The binder, an antibody Fv, covers a largely helical surface of a probable Fe(2+)-trafficking protein from Pseudomonadota. Aromatic and aliphatic side chains lie among glutamates and lysines on this surface, and neighbouring loops complete the site. Every structure and binding outcome described here is a computational prediction, and none comes from an experiment.

Target sequence: MTHTVHCQKLDKEAEGLNKPPYPGELGQRIYDTISQEAWALWLGQQTMFINEYRLSLIDAQAREFLQNEMKKFLWGDEQG

Starting design: VH: QVQLQESGPGLVKPSQTLSLTCSFSGFSLSAYFLGLGWIRQPSGKGLEWLAYINSRNITRYNPSLKSRLTISKDTSKNQVSLKITSVTAADTAVYFCARLEHLAFDYWGQGTLVTVSS VL: DIQMTQSTSSLSASVGDRVTITCRASQRIDLYLAWYQQKPGKAVKLLIYYASSLQSGVPSRFSGSGSGTDYTLTISSLQQEDFATYFCQQHYESNSTFGQGTKLEIK

The two are predicted to dock like this:
């Protein structure tokens, strides 16, 4: 049984992740605010971006792009 | 700062090829994870996506029209072009170009009217 | 094709009202849904992407919600400049499709 979060993406109480998906503040923020359901939808979107843009994950620019899109997917344009 | 402007012939005769050009500024399609697409709107009707091309030269076409469509880009001129072959009255519409980001269209041009008439 | 249905073609409201516009997809689209505003003589404006992510520069009175096949655009307190036609769009597949539009008019 995982913990329950108020999922900020879906705006509802839902089952959270078993553990932070990344180390540090970003991973903790996801763990605290994002449900399993929303995370799974992001992973599907990530796959679409990898295929649509033919990304290589050894490329730092590709990893930066995906992290920025993840934040926009989960929380939107917070600072503009 | 991001600007897109459509240009086209205004009037095209049936069976001819319609050629449209989108000139853009304030961003580049040669780098980063962007694209540019074409959407049209017949008078009093909804929006119909036609095609897009992205920064990695992947092209996608509306499958109901794809045999008639060709999209291309010229990054040295900051232009994307769309050709539609064998036009009919059903192709009369306002044609928009728009920037693809987040798999949505975040900036649009003002549109250019194309009328197909004999 | 994934059909996008906006069941209400026209909606009347007054300044200050809370307005809800709905969009239904013919199959699950997993939050790949955008909302647009169109006014005569103006460029189309993106409001919401990824179902609920607010586009930069869009007022916070606009919000999006939904999942699966059913999606909603909400304007929490309608302003004079919000009278326009609103379209939803799915991009779950590369063959992107739009709803027919909902025209929001002054009551």
């Amino acid at each position: 049984m995982t913990h329950t979060v108020h999922c900020q993406k879906l705006d509802k109480e839902a089952e959270g992740l078993n553990k932070p998906p990344y180390p540090g503040e970003l991973g903790q923020r996801i763990y605290d605010t994002i449900s399993q359901e929303a995370w799974a939808l992001w992973l599907g979107q990530q796959t679409m971006f990898i295929n649509e843009y033919r990304l290589s994950l050894i490329d730092a620019q590709a990893r930066e792009f995906l992290q920025n899109e993840m934040k926009k997917f989960l929380w939107g344009d917070e600072q503009g | 700062q991001v600007q897109l402007q459509e240009s086209g012939p205004g009037l095209v005769k049936p069976s001819q090829t319609l050629s449209l050009t989108c000139s853009f500024s304030g961003f580049s399609l040669s780098a980063y994870f962007l694209g540019l697409g074409w959407i049209r709107q017949p008078s009093g009707k909804g929006l119909e996506w036609l095609a897009y091309i992205n920064s990695r030269n992947i092209t996608r076409y509306n499958p109901s029209l794809k045999s008639r469509l060709t999209i291309s880009k010229d990054t040295s001129k900051n232009q994307v072009s769309l050709k539609i072959t064998s036009v009919t009255a059903a192709d009369t519409a306002v044609y928009f170009c728009a920037r693809l980001e987040h798999l949505a269209f975040d900036y649009w041009g003002q549109g250019t009217l194309v009328t197909v008439s004999s | 094709d994934i059909q996008m249905t906006q069941s209400t073609s026209s909606l009347s409201a007054s300044v200050g009202d809370r307005v809800t516009i709905t969009c239904r997809a013919s199959q699950r689209i997993d939050l790949y849904l955008a909302w647009y505003q169109q006014k005569p003589g103006k460029a189309v404006k993106l409001l919401i992407y990824y179902a609920s992510s607010l586009q930069s520069g869009v007022p916070s009175r606009f919000s999006g919600s939904g999942s699966g096949t059913d999606y909603t655009l909400t304007i929490s307190s309608l302003q004079q400049e919000d009278f326009a036609t609103y379209f939803c769009q799915q991009h779950y597949e590369s063959n992107s499709t739009f709803g027919q539009g909902t025209k929001l008019e002054i009551k």

Residues are numbered sequentially along each chain, without an antibody numbering scheme. Binder residues carry the label VH or VL, and unlabelled residues belong to the target.

At the start, CDR-H1 and CDR-H2 sit over the stretch from Glu52 to Leu55, while CDR-H3 reaches Met48, Phe49, Glu69 and Lys72. VL covers Leu41, Gln45, Phe73 and the loop around Lys9. Each candidate makes a swap in the baseline, the best design so far, and is compared with it.

## Candidate 1: VL Ser53Lys

VL Ser53, in CDR-L2, hydrogen-bonds to Lys9 and to the backbone of Lys72. Swapping it for lysine is predicted to impair binding severely, so the starting design remains the baseline.

The candidate has no reliable modelled pose from which to read new contacts. A long, positive side chain plausibly fits poorly beside the target's own lysines.

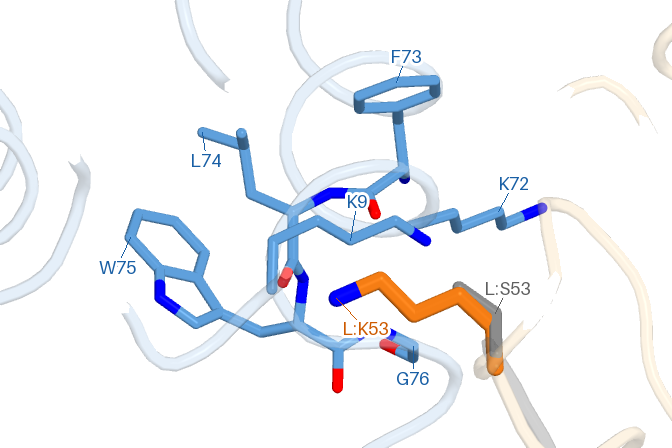
VL Ser53Lys laid onto the earlier pose near Lys9 and Lys72 to Gly76, with the old side chain gray, the new one orange and target residues blue. The close-ups each come from a single predicted structure, whose polar contacts are dashed; the text counts only contacts that most of the models share.

## Candidate 2: VH Ile58Val

VH Ile58, in CDR-H2, rests against Arg54. With valine here the candidate ranks about level with the baseline, and the swap is not kept.

The shorter side chain only grazes Glu52 and Arg54, and VH Leu103 loses contact with Phe49. The packing given up appears to matter little.

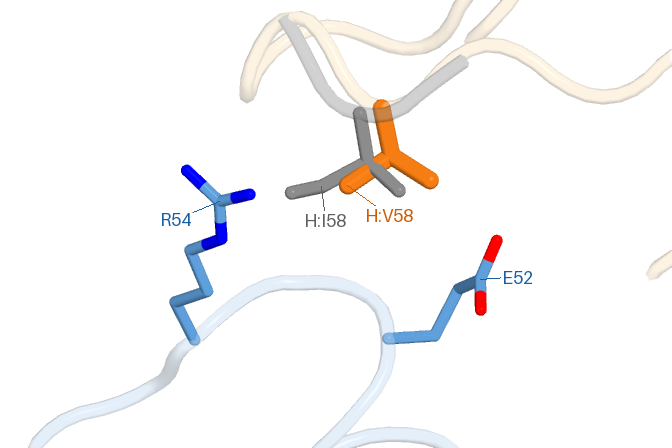
VH Ile58Val beside target Glu52 and Arg54.

## Candidate 3: VL Ser53Thr

Threonine adds a methyl group to VL Ser53, the partner of Lys9 and the Lys72 backbone. This candidate ranks far higher and becomes the baseline.

VL Thr53 keeps the backbone hydrogen bond but drops the one to Lys9, and VL Leu31 parts from Leu10. These contacts do not explain the gain. Possibly the branched side chain holds its hydroxyl more steadily while remaining small enough to fit.

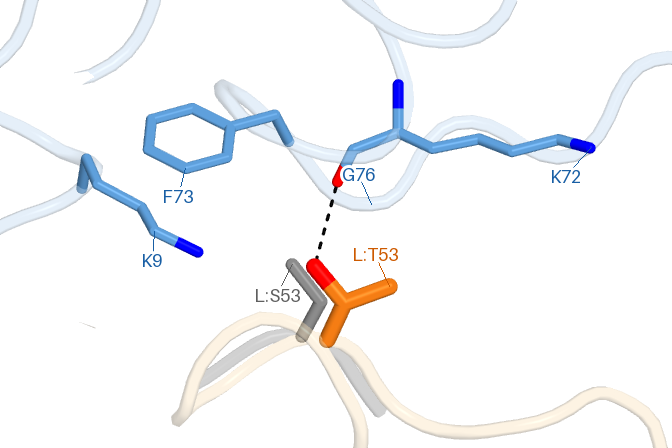
VL Ser53Thr among target Lys9, Lys72, Phe73 and Gly76.

## Candidate 4: VH Ile58Val

VH Ile58 still lies against Arg54, and valine now replaces it in the design carrying VL Thr53. Predicted binding is essentially unchanged, and isoleucine stays.

This time valine packs against both Glu52 and Arg54. Similar outcomes in both backgrounds suggest that either branched side chain serves here.

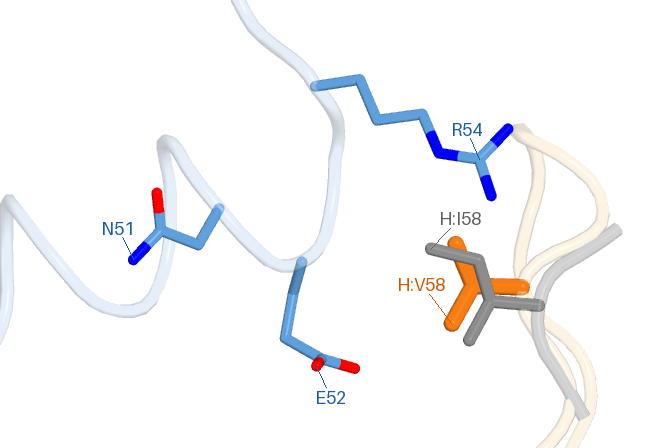
VH Ile58Val near target Asn51, Glu52 and Arg54.

## Candidate 5: VH His102Arg

In CDR-H3, VH His102 hydrogen-bonds to Glu69 and leans on Lys72. The arginine candidate ranks about the same, leaving the baseline in place.

Arginine forms a salt bridge with Glu69 and packs against Phe49. Elsewhere, VL Tyr50 gains a hydrogen bond to Gln45 and VL Thr53 meets Gly76. The new positive charge also sits close to Lys72, however, and that repulsion may cancel the gains.

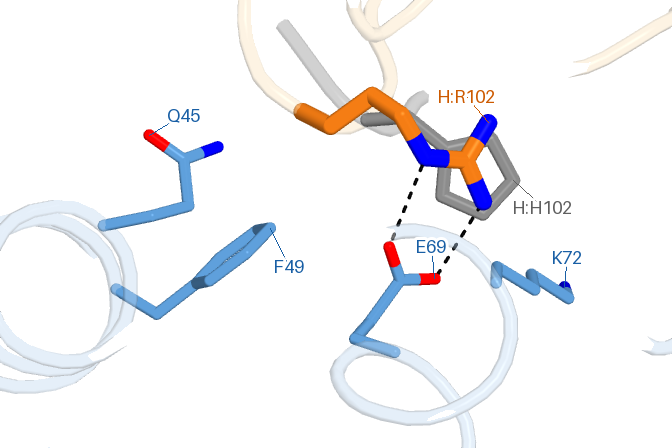
VH His102Arg with target Gln45, Phe49, Glu69 and Lys72.

## Candidate 6: VH Tyr32Ile

VH Tyr32, in CDR-H1, packs against Gln61. Exchanging it for isoleucine makes no appreciable difference to predicted binding, and tyrosine is retained.

Isoleucine also reaches Gln61, which suggests that this contact does not require an aromatic ring.

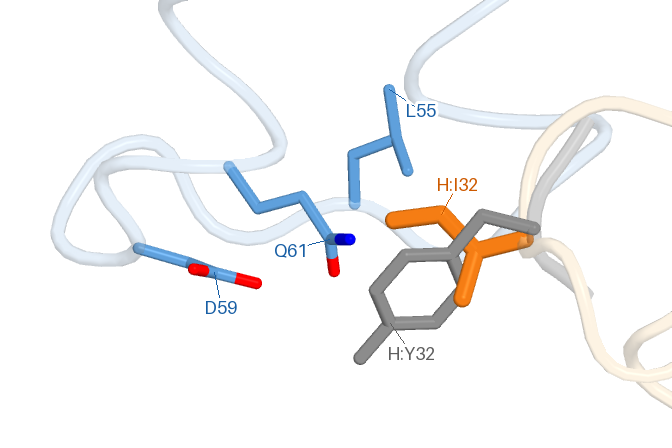
VH Tyr32Ile near target Leu55, Asp59 and Gln61.

## Candidate 7: VH Ser55Gly

VH Ser55, in CDR-H2, only brushes Tyr53. Removing its side chain is predicted to impair binding, and the baseline holds.

Glycine makes no lasting target contact. Its neighbour VH Asn54 loses its hold on Tyr53 and the Glu52 backbone, and VH Tyr32 leaves Gln61, although VH Ile58 gains Tyr53 and VH His102 gains Phe49. Glycine's flexibility may unsettle a loop that serine helps to shape.

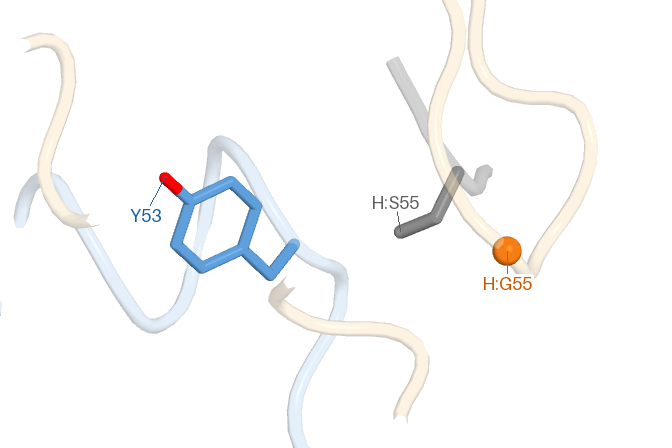
VH Ser55Gly beside target Tyr53.

## Candidate 8: VL Tyr50Phe

VL Tyr50, in CDR-L2, nestles among Gln45, Phe49, Lys72 and Phe73. Its side chain hydrogen-bonds to Glu69 and its backbone to Lys9. The phenylalanine candidate ranks lower and is set aside.

The ring packing and backbone bond survive, and only the bond to Glu69 disappears. This points to the hydroxyl as a useful partner for a carboxylate bordering a hydrophobic patch.

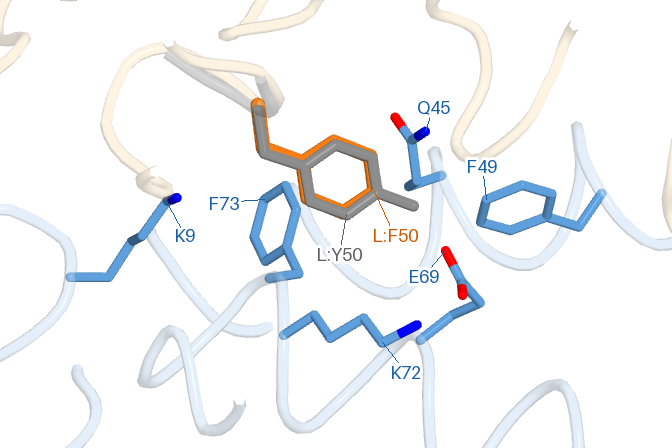
VL Tyr50Phe among target Lys9, Gln45, Phe49, Glu69, Lys72 and Phe73.

## Candidate 9: VL Tyr32Leu

VL Tyr32, in CDR-L1, lies against Gln45 and Met48, with hydrogen bonds to the Gln45 side chain and the backbone of Gly44 and Gln45. Leucine here is predicted to improve binding, and it joins VL Thr53 in the baseline.

Leucine keeps the packing and gives up the hydrogen bonds. VL Leu31 regains Leu10 and VL Thr53 settles against Gly76, while VL Tyr50 leaves Gln45. A smaller nonpolar residue may let VL seat better on the helix, and the lost bonds may have offered little over bonds to water.

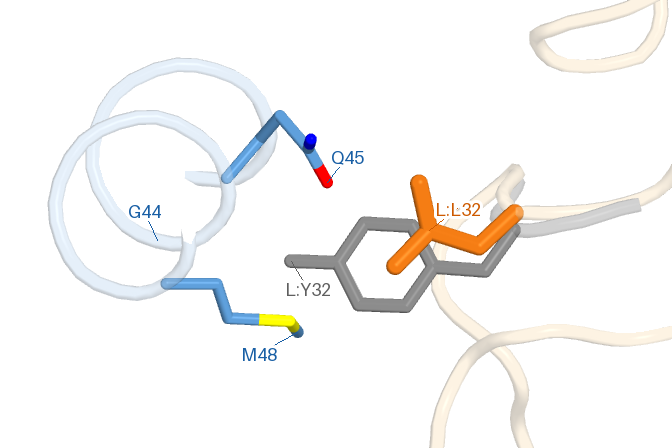
VL Tyr32Leu against target Gly44, Gln45 and Met48.

## Candidate 10: VL Thr53Gln

VL Thr53 now bonds to the Lys72 backbone and touches Gly76. With glutamine in its place the design ranks far lower, so threonine stays.

Glutamine still touches Gly76, but its hydrogen bonding moves to the backbone of Phe73 and Gly76. VL Tyr50 loses Phe49, and VH Tyr32 loses Leu55. As with lysine, the side chain is probably too long, and accommodating it may shift the interface.

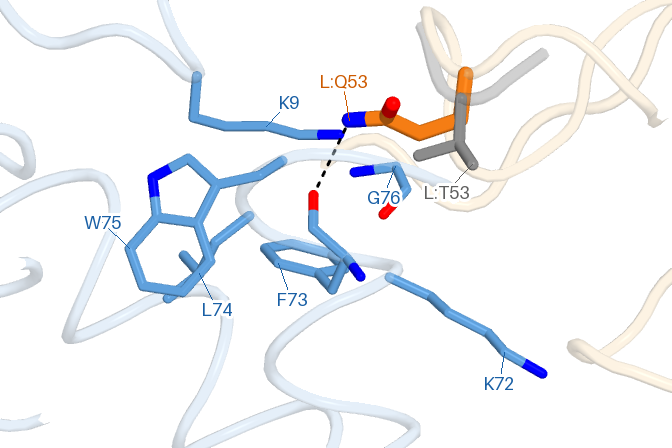
VL Thr53Gln near target Lys9 and Lys72 to Gly76.

## Candidate 11: VL Tyr49Gln

The framework residue VL Tyr49 makes only glancing contact with Lys72 in this baseline. The swap to glutamine is predicted to impair binding and is dropped.

Glutamine hydrogen-bonds to Lys72, which also gains a salt bridge with VH Glu101 and contact with VL Thr53. Meanwhile VH His102 trades Lys72 for Phe49, VH Leu103 loses Phe49, and VH Ile58 loses Glu52. The disturbed packing may cost more than the new polar contacts return.

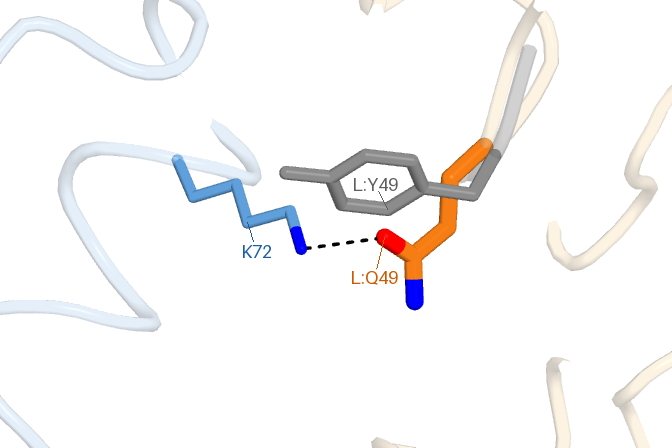
VL Tyr49Gln beside target Lys72.

## Candidate 12: VH Tyr52Phe

VH Tyr52, in CDR-H2, offers its hydroxyl to Glu52. Phenylalanine ranks lower here, and the baseline is unchanged.

The ring packs against Glu52, but the hydrogen bond is gone, as is the salt bridge from VH Arg60. The hydroxyl likely helps hold the glutamate where the arginine can reach it.

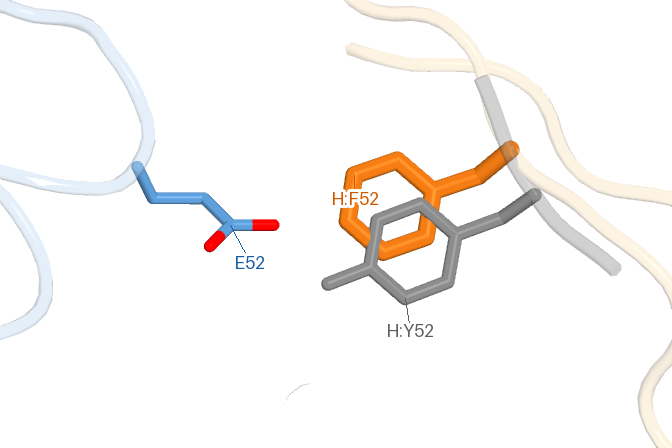
VH Tyr52Phe facing target Glu52.

## Candidate 13: VL Thr53Ser

This swap returns VL Thr53, which contacts Gly76 and the Lys72 backbone, to its starting identity while keeping VL Leu32. It is predicted to impair binding, so threonine is carried on.

Serine bonds to Lys9 and the Lys72 backbone but no longer packs against Gly76, and VH Phe33 loses its backbone bond to Tyr53. Threonine's methyl group thus seems worth more than the Lys9 bond in either background.

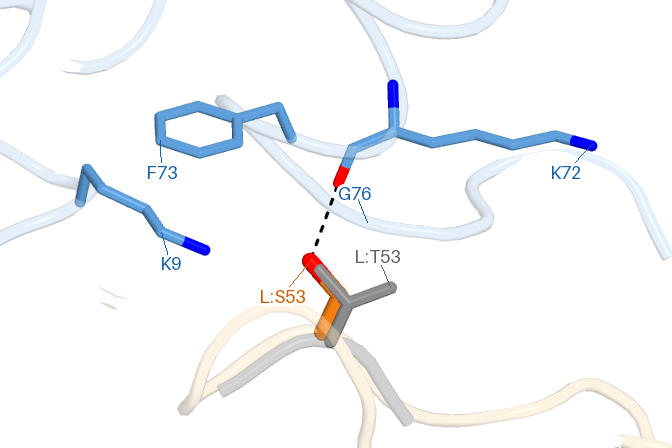
VL Thr53Ser among target Lys9, Lys72, Phe73 and Gly76.

## Candidate 14: VL Asp30Phe

VL Asp30, in CDR-L1, sits against the nonpolar Leu41. The candidate with phenylalanine ranks far below the baseline and is not adopted.

Phenylalanine touches Leu41 too, and across the interface VH Tyr32 loses Leu55. The contacts do not account for so large a drop. Aspartate's charge or small size may matter to the loop.

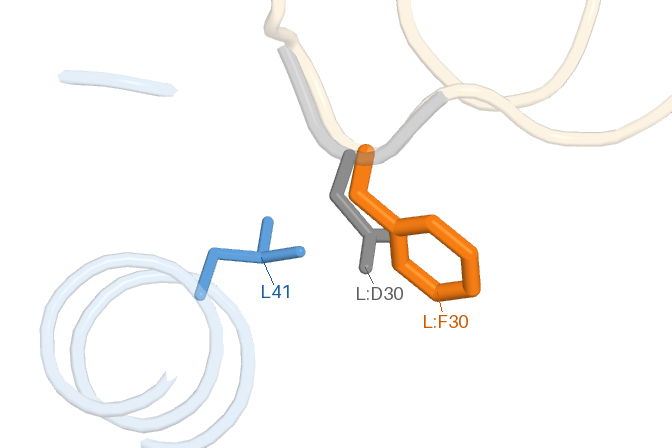
VL Asp30Phe next to target Leu41.

## Candidate 15: VH Phe33Ser

VH Phe33, in CDR-H1, sets its ring against Leu55 and Phe65 while its backbone bonds to Tyr53. Serine is predicted to impair binding greatly, and phenylalanine remains.

Serine retains only the Phe65 contact, and VH Ile58 loses Glu52. A small polar residue presumably leaves this hydrophobic patch poorly covered.

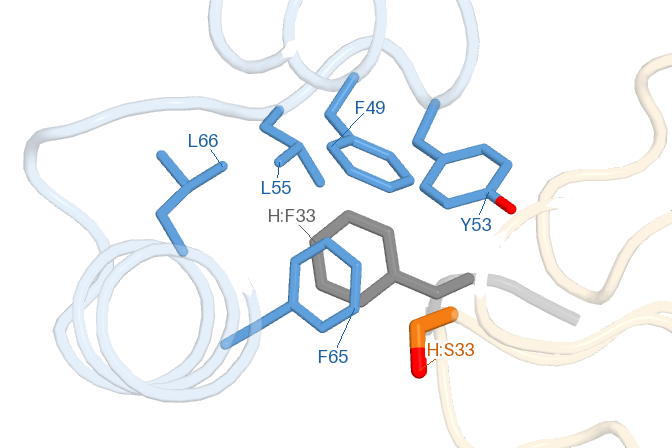
VH Phe33Ser among target Phe49, Tyr53, Leu55, Phe65 and Leu66.

## Candidate 16: VH Ser55Leu

Leucine brings nonpolar bulk to VH Ser55, which scarcely reaches Tyr53. The candidate ranks much lower, and serine is kept.

Leucine finds no stable partner on the target. VH Asn54 again loses Tyr53 and the Glu52 backbone, and VH Tyr52 loses its bond to Glu52. Since glycine and leucine both disturb the neighbouring residues, serine probably supports the conformation of CDR-H2.

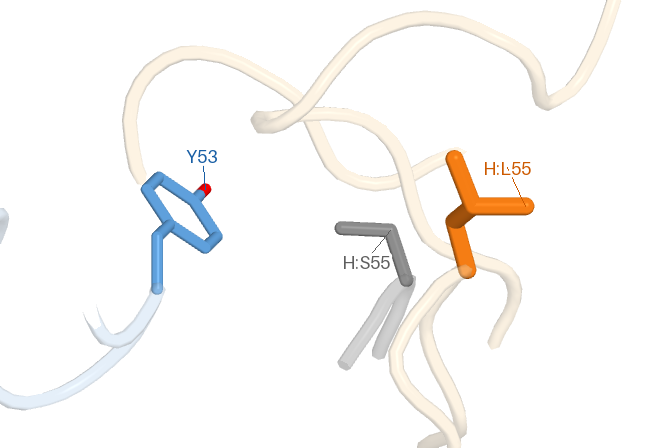
VH Ser55Leu beside target Tyr53.

## What this target wants

The best design is VL Tyr32Leu + VL Ser53Thr, with VH unchanged. It ranks far higher than the start, and its interface is predicted with moderate confidence.

Final design: VH: QVQLQESGPGLVKPSQTLSLTCSFSGFSLSAYFLGLGWIRQPSGKGLEWLAYINSRNITRYNPSLKSRLTISKDTSKNQVSLKITSVTAADTAVYFCARLEHLAFDYWGQGTLVTVSS VL: DIQMTQSTSSLSASVGDRVTITCRASQRIDLLLAWYQQKPGKAVKLLIYYASTLQSGVPSRFSGSGSGTDYTLTISSLQQEDFATYFCQQHYESNSTFGQGTKLEIK

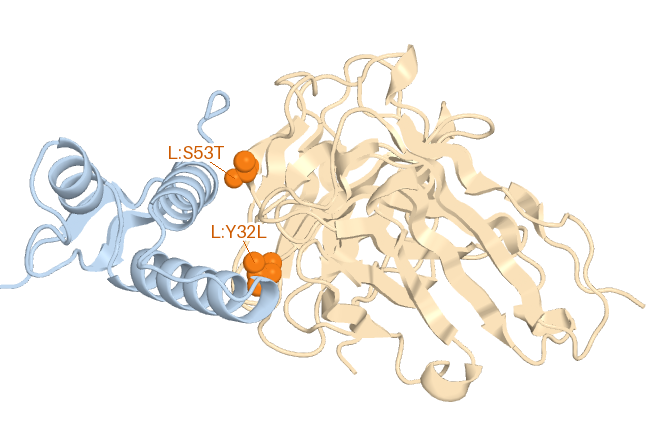
The final complex, with the target pale blue, the binder pale orange and the side chains of VL Tyr32Leu + VL Ser53Thr as orange spheres.

In VL, the predictions favor compact residues that fit closely. Threonine is preferred at VL 53, bonding to the Lys72 backbone beside Gly76, and leucine does better than tyrosine at VL 32, against Gln45 and Met48.

Aromatic rings suit the target's hydrophobic patches, with VH Phe33 on Leu55 and Phe65, and VL Tyr50 on Phe49 and Phe73. The glutamates favor hydroxyl partners: VL Tyr50 for Glu69, and VH Tyr52, alongside VH Arg60, for Glu52. VH Ser55, VL Asp30 and VL Tyr49 are worth keeping despite their modest direct contacts. Valine at VH 58, isoleucine at VH 32 and arginine at VH 102 are tolerated without predicted benefit.

The predictions disfavor long side chains at VL 53, bulky nonpolar ones at VL 30 or VH 55, glycine at VH 55, and loss of the VH Phe33 ring or the glutamate-facing hydroxyls. Added polar contacts alone are a poor guide on this surface, so a swap is best judged together with its effect on the contacts around it.